# Reading a minibinder interface on an HPr domain-containing protein

The binder covers a surface made of a proline-containing loop, the helix that follows it, and a second short helix with its flanking loops. This patch belongs to an HPr domain-containing protein from Clostridia, and the sequence shown may be just one domain of it.

Target: MLTKQVDSRERVFRPIPISYLIQTANQFDCDIFVTSDKYTANVKQYDEVKNLRMTGFLTFYFKGSDELEAEDRIQKILWEDNEG

Starting minibinder, 83 residues: SSLEEQLYRALRKGFSSRRRKAIAIQARRELKREGIDVSPAEIRRRVEEKKEEWIKIDVEWLLKVFEENGGLSFDLEELERLP

Predicted structure:
């Protein structure tokens, strides 16, 4: 299982449509979850992600055969890695 | 106001054919379950309804993220090119 923890206040957060996040997550077989504060959402499920707060400390969990590829893709669409 | 309108424009322009096709497949299944004749015109109508529902959801989401993170800048051109 791969875990990625990011403080959204430390990085330039790239605001994308929530439907794009869901669509991207659904391209992968692995389980993808995100936790913000006290709320954990399955990134593949609109009903769960719509209640997610994209502020403060975020923790992403990737578990499955393609977890490395999924983590790389989600990171690239949500955050700019080279600004700083 | 102006940001909301810009987001609507970008997301409508960027709505991909792959997403439209997926919605059309679901619309066909829904029409069959409802006992309604499946016609290209009715499928197109349902696709446009669901497309607009998703765009509205995305705009509300992006505005919420903007407010929660102290006024982020948007790359509208990137939004127009999403797959």
């Amino acid at each position: 299982m791969l875990t990625k923890q990011v403080d959204s206040r430390e990085r330039v957060f790239r605001p994308i449509p929530i439907s794009y996040l869901i669509q991207t997550a659904n391209q992968f077989d692995c389980d993808i979850f995100v936790t913000s504060d006290k709320y954990t959402a399955n990134v593949k499920q609109y009903d769960e992600v719509k209640n997610l707060r994209m502020t403060g400390f975020l923790t992403f969990y990737f578990k499955g055969s393609d977890e490395l590829e999924a983590e790389d893709r989600i990171q690239k669409i949500l955050w700019e890695d080279n600004e700083g | 106001s102006s940001l909301e309108e810009q987001l609507y424009r970008a997301l409508r322009k960027g709505f991909s054919s792959r997403r439209r096709k997926a919605i059309a497949i679901q619309a066909r299944r829904e029409l069959k379950r409802e006992g309604i004749d499946v016609s290209p015109a009715e499928i197109r109508r349902r696709v446009e309804e669901k497309k607009e529902e998703w765009i509205k959801i995305d705009v509300e989401w992006l505005l919420k993220v903007f407010e929660e993170n102290g006024g982020l800048s948007f790359d509208l051109e990137e939004l127009e090119r999403l797959p």

Nothing here is measured: the structures are predicted, and every binding outcome is inferred from them.

At the start, the binder's third helix lies across target P15, P17, I18, S19 and M54, while its tail reaches target Y20. Each design is compared with the working design, meaning the best one so far. Edits always refer to binder residues.

## L11P

L11, in helix 1, rests against target P17. With proline there, predicted binding is weaker, and the binder has no reliable placement. Proline lacks a backbone amide hydrogen and probably disturbs the helix. The start remains the working design.

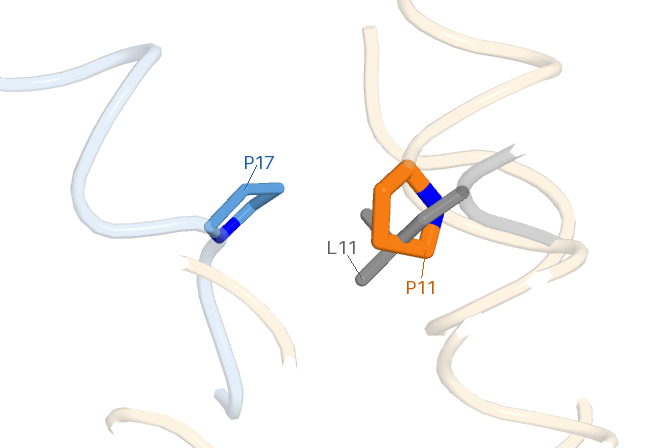
L11P beside target P17, with the old side chain gray, the new one orange and target residues blue. Each close-up shows one of several predicted models, with close polar atoms joined by dashes; the discussion ignores those that don't recur across predictions.

## E78A

E78, in helix 4, forms a salt bridge with target R14. Alanine leaves predicted binding about the same and is not kept. A78 makes no lasting target contact, which suggests that the bridge contributes little, as is common for charge pairs exposed to water.

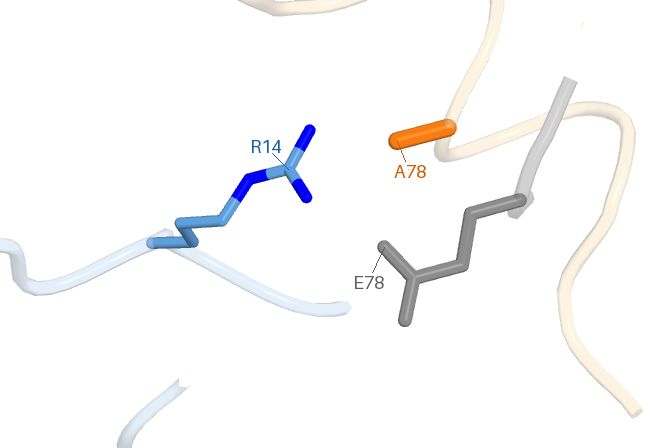
E78A with target R14.

## D58L/W61V/L82F

In helix 3, D58 hydrogen-bonds to the backbone of target I18 and S19, and W61 lies against target I18, L52 and M54. Tail residue L82 touches target P17 and Y20.

Together the edits are expected to reduce affinity greatly, and they are dropped. No dependable pose emerges. Leucine cannot make aspartate's hydrogen bonds and valine is much smaller than tryptophan, so either loss could be responsible.

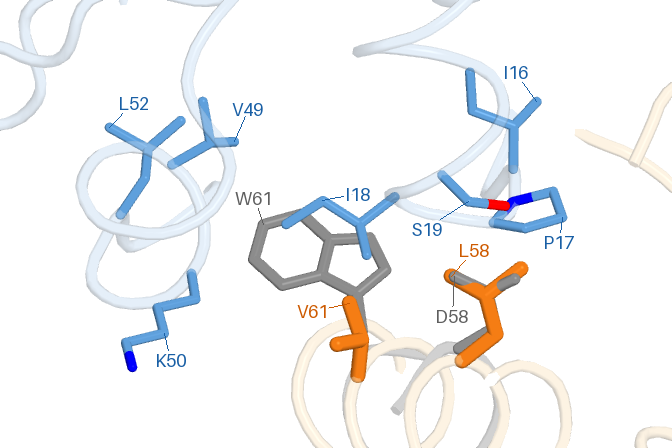
W61V and D58L, overlaid on the earlier pose near target P17, I18, S19 and L52.

## I57G/W61F/L72I

I57 in helix 3 contacts target Y46, W61 covers target I18, L52 and M54, and loop residue L72 grazes target F13. Predicted binding is far weaker, so the working design stands. The complex is too uncertain to read contacts from, but glycine may loosen the helix while phenylalanine covers less surface.

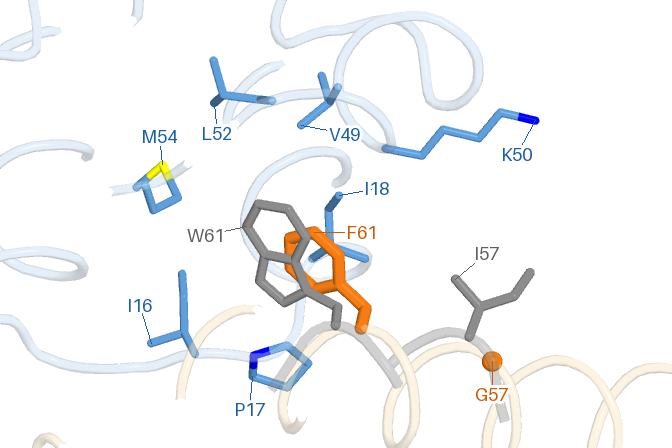
W61F and I57G, overlaid on the earlier pose near target I18, K50 and M54.

## R18H

R18, in helix 2, has no consistent partner on the target. Expected affinity is essentially unchanged with histidine, and arginine stays. H18 only brushes target Q23, apparently too lightly to matter.

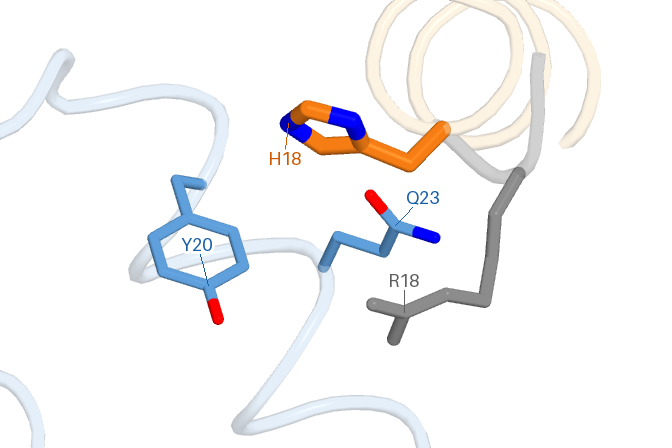
R18H near target Y20 and Q23, with the old binder overlaid on the new pose.

## E78Q

This edit removes the charge that pairs E78 with target R14 while preserving side-chain length. Predicted binding holds level, and the edit is not adopted. Q78 just reaches target R14, so, as with alanine, the salt bridge looks dispensable.

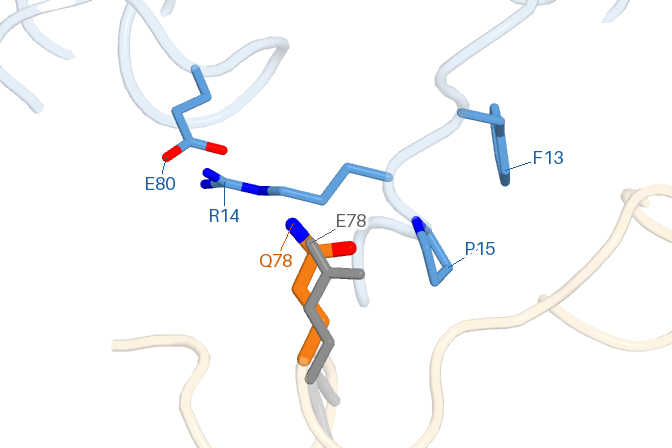
E78Q near target R14 and P15, with the old binder overlaid on the new pose.

## L11F/W61G/N69M

L11 touches target P17, W61 covers the nonpolar patch around target I18, and N69 in helix 3 hydrogen-bonds to the backbone of target M54. A large drop in predicted affinity rules this design out. It has no trustworthy pose. Removing the entire tryptophan side chain is a plausible cause, though the other edits may contribute.

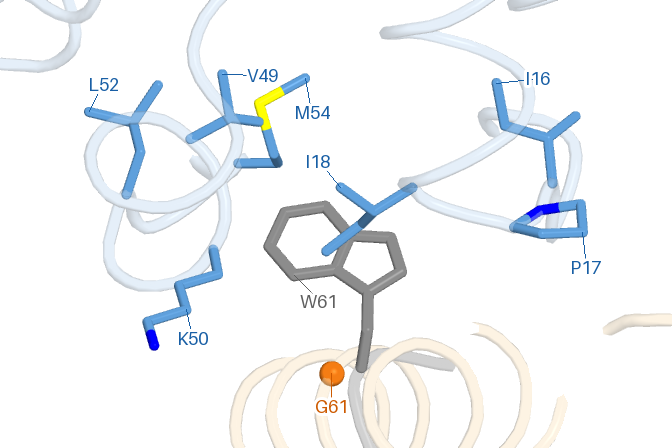
W61G with target I18, L52 and M54.

## R18K/A22V/K64Q

Neither R18 nor A22, both in helix 2, holds a steady contact, and K64 in helix 3 only skims target K50, N51 and L52. Predicted binding is much stronger, and this becomes the working design.

The binder shifts on the target. K18 now lies against target Q23 and V22 against target N26, while Q64 lightly touches target R53 and T55. Binder S16 gains a hydrogen bond to target Q23, and binder R19 settles against target S19, although binder E30 approaches the like-charged target D47. Closer engagement of helix 2 probably explains the gain, but no single edit can take the credit.

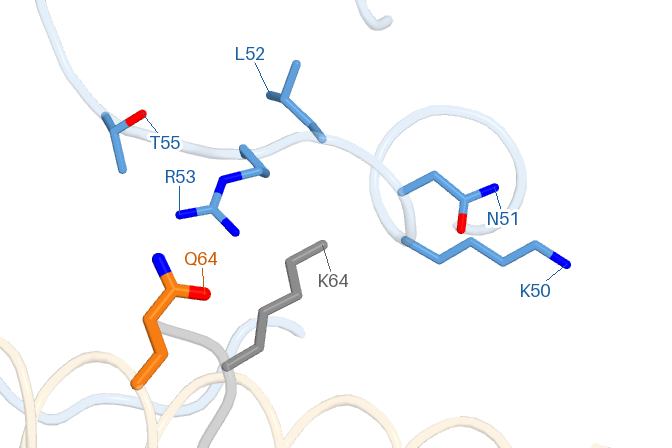
K64Q with target K50, N51, L52, R53 and T55.

## I57T

In the shifted pose, I57 contacts target Y46 and K50. Threonine makes no appreciable difference to predicted binding and is not carried forward. It keeps both contacts and adds a hydrogen bond to target Y46, which may only repay the cost of taking a hydroxyl out of water.

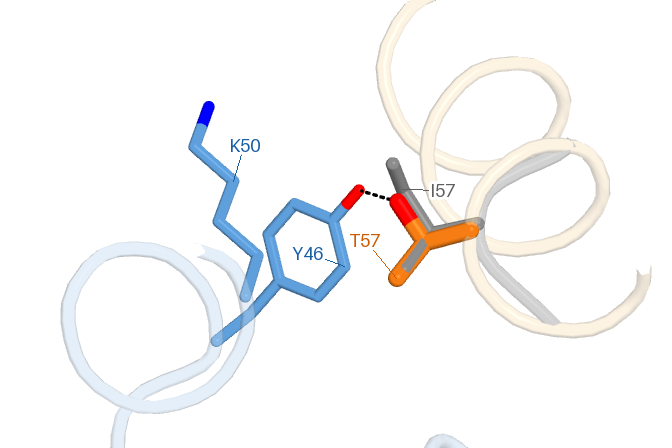
I57T with target Y46 and K50.

## E53W/L62M/P83T

In helix 3, E53 contacts target Y46 and forms a salt bridge with target K50, while L62 touches target P15 and I16. Terminal P83 rests on target Y20, and its backbone hydrogen-bonds to target Q23. The edits are expected to reduce affinity sharply and are discarded.

W53 retains only packing against target Y46, M62 adds target P17, and T83 loses its hold. Binder S16, K18 and R19 also lose contacts with target Q23 or S19, so a looser grip on that target helix may be the cause.

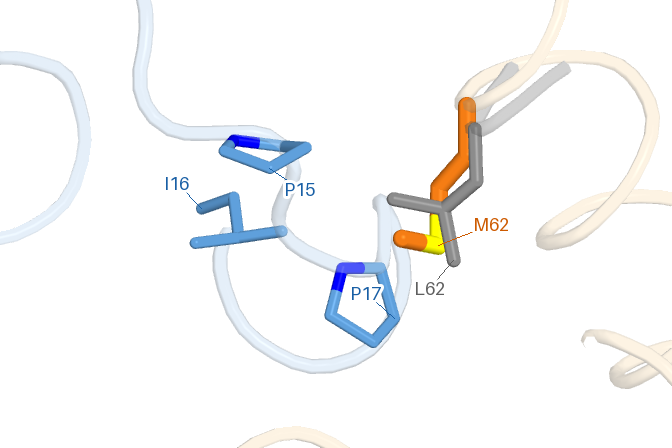
L62M with target P15, I16 and P17.

## I57Q/L62Y/P83M

I57 meets target Y46 and K50, L62 meets target P15 and I16, and P83 meets target Y20 and Q23. Predicted binding is much weaker, and the working design is retained.

Y62 gains a hydrogen bond to the backbone of target P15, but Q57 loses target K50, and M83 trades its partners for target P17, which binder L82 no longer touches. The rearranged tail may cost more than the new bond provides.

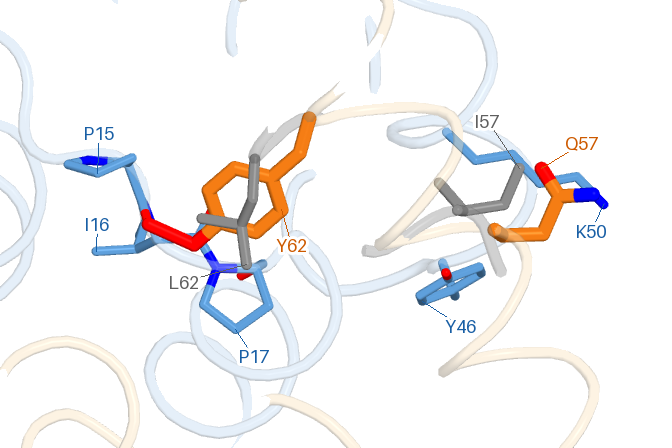
L62Y and I57Q with target P15, I16, P17, Y46 and K50.

## D58V/N69E/L82Q

D58 hydrogen-bonds to target I18 and S19, N69 now touches target V12, and L82 covers target P17 and Y20. Expected affinity falls steeply, and none of the edits is kept.

The binder cannot be placed with confidence. Aspartate suits the exposed backbone amides at the start of a helix, where target I18 and S19 sit, and valine cannot cap them. That is a likely contributor, though it is not isolated here.

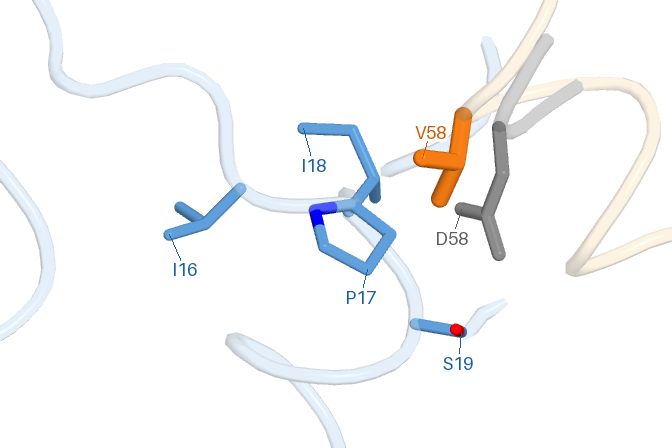
D58V, overlaid on the earlier pose near target P17, I18 and S19.

## N69D/F74M/L82M

N69 lies against target V12, loop residue F74 against target P15, and L82 against target P17 and Y20. This design is set aside because its predicted binding is far weaker. Without a reliable pose, contacts cannot explain why. A new charge beside a nonpolar residue and two flexible methionines are all possible causes.

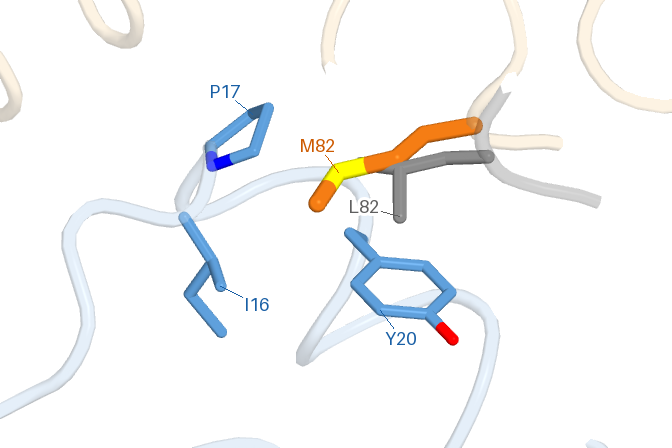
L82M with target I16, P17 and Y20.

## Q26S/W61N/P83N

Q26 in helix 2 hydrogen-bonds to the backbone of target K44. W61 contacts target F13, P17, I18 and M54 and bonds to the backbone of target I16, while P83 holds target Y20 and Q23. The combination greatly reduces predicted affinity and is dropped. Its placement is uncertain, plausibly in part because a small polar asparagine cannot stand in for the indole ring.

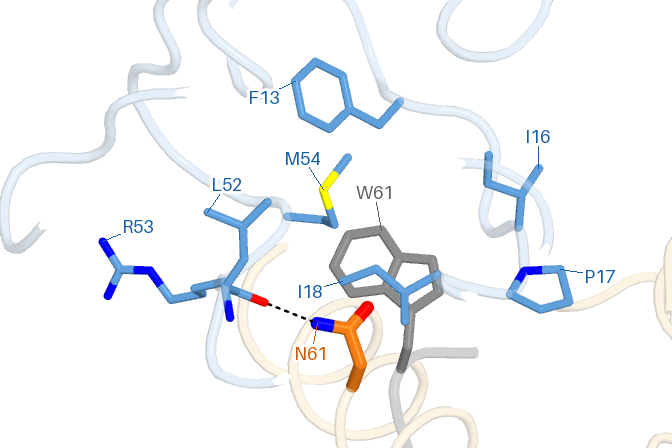
W61N with target F13, I16, I18 and M54.

## V22Q

V22 sits against target N26. With this edit alone, predicted binding is far weaker, so valine stays. Q22 contacts target Q23 instead, binder S16 and R19 lose their hydrogen bonds to that residue, and R19 stops packing against target S19. The longer polar side chain seems to disrupt its neighbours' network.

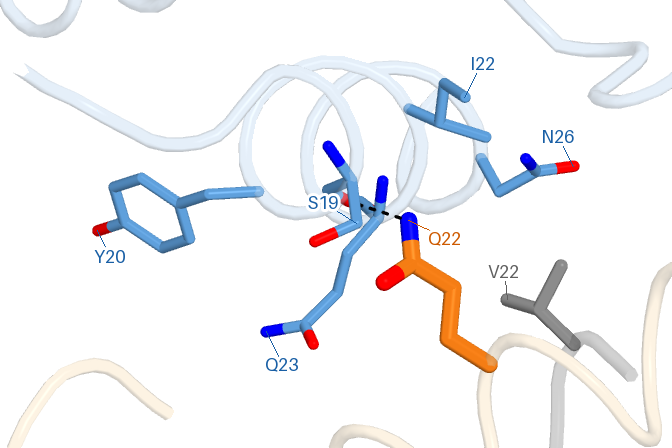
V22Q with target S19, Q23 and N26.

## I57Y

I57 lies against target Y46 and K50. Tyrosine is expected to enhance affinity, and it joins the working design.

Y57 keeps both partners and also reaches target I18, probably filling space that isoleucine and threonine leave open. The backbones of binder W54 and D58 gain hydrogen bonds to target Y46. Target D47 now pairs with binder K50 and is no longer close to binder E30, although binder E53 loses its salt bridge with target K50.

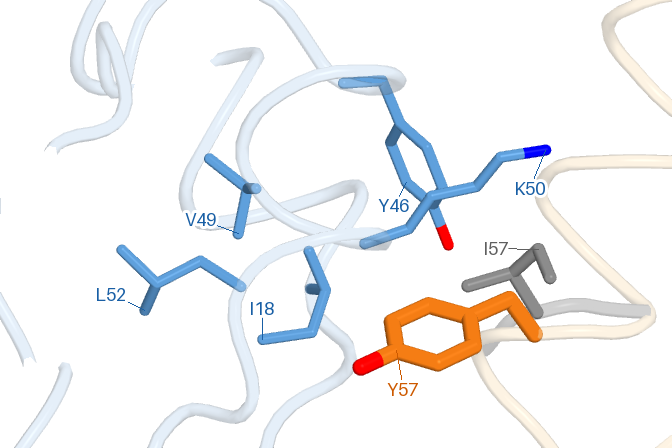
I57Y with target I18, Y46 and K50.

## N69S/L79Y/L82F

N69 touches target V12, L79 in helix 4 only grazes target P15 and P17, and L82 covers target P17 and Y20. Predicted binding is stronger, and all three edits are carried forward.

Y79 rests on target P17 and hydrogen-bonds to the backbone of target P15. F82 adds target I16, while S69 hardly reaches target V12. Binder F66 replaces binder F74 against target P15. Better aromatic coverage of this loop is the likely benefit, though the individual shares are unknown.

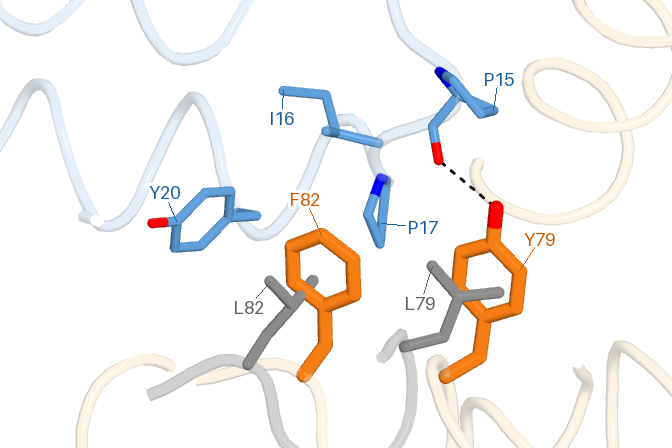
L82F and L79Y with target P15, I16, P17 and Y20.

## R19N/W61Y/Y79L

R19 in helix 2 hydrogen-bonds to target S19 and Q23. W61 and Y79 combine packing with bonds to the backbone of target I16 and P15, respectively. Much weaker predicted binding leaves the working design as it is.

N19 scarcely reaches either partner, and L79 keeps only target P17. Y61 contacts target I18, M54 and T55, bonding to the backbone of M54 instead. Each position loses its original hydrogen bonding, so the damage may be shared.

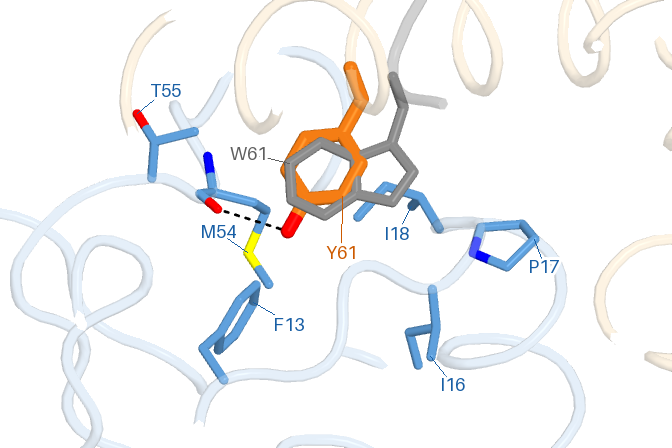
W61Y with target F13, I16, I18, M54 and T55.

## V22I

V22, which contacts target N26, grows by one carbon. Predicted affinity is about the same, and valine is retained. Binder I22 touches both target N26 and Q23. Set beside the glutamine result, this suggests that the site suits a branched nonpolar residue, with no reward for extra size.

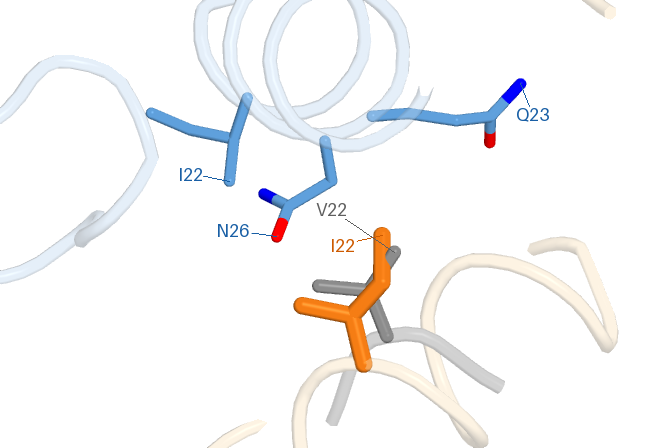
V22I with target I22, Q23 and N26.

## The best design and what the target wants

The best design carries R18K/A22V/I57Y/K64Q/N69S/L79Y/L82F. Its predicted binding is far stronger than the start's, and its interface is modelled with confidence.

Final sequence: SSLEEQLYRALRKGFSSKRRKVIAIQARRELKREGIDVSPAEIRRRVEEKKEEWIKYDVEWLLQVFEESGGLSFDLEEYERFP

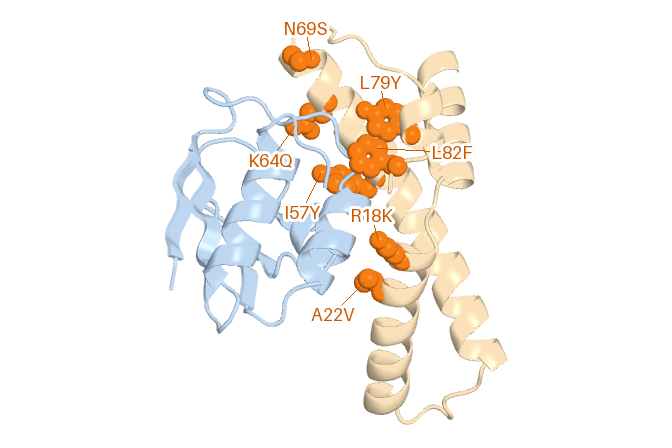
The whole final complex, with the target pale blue, the binder pale orange and side chains that differ from the start as orange spheres.

In binder helix 3, the predictions favor an aspartate at 58 to cap the backbone of target I18 and S19, surrounded by large aromatics: W54 against target I22 and Y46, Y57 spanning target I18, Y46 and K50, and W61 against target F13, I18 and M54. A single edit supports Y57. The case for D58 and W61 rests on contacts and combined edits, and W54 is never varied.

On the flanks, they favor valine or isoleucine at binder position 22 against target N26, with binder S16, K18 and R19 gathered around target Q23. They also favor a design with Y79 and F82 over target P17, and P83 against target Y20. The charge at binder position 78 appears optional, at least in the starting pose.

The predictions argue against proline at binder position 11 and glutamine at 22. They also counsel caution in replacing binder D58, W61 or P83, since every design that does so, always alongside other edits, has far weaker predicted binding.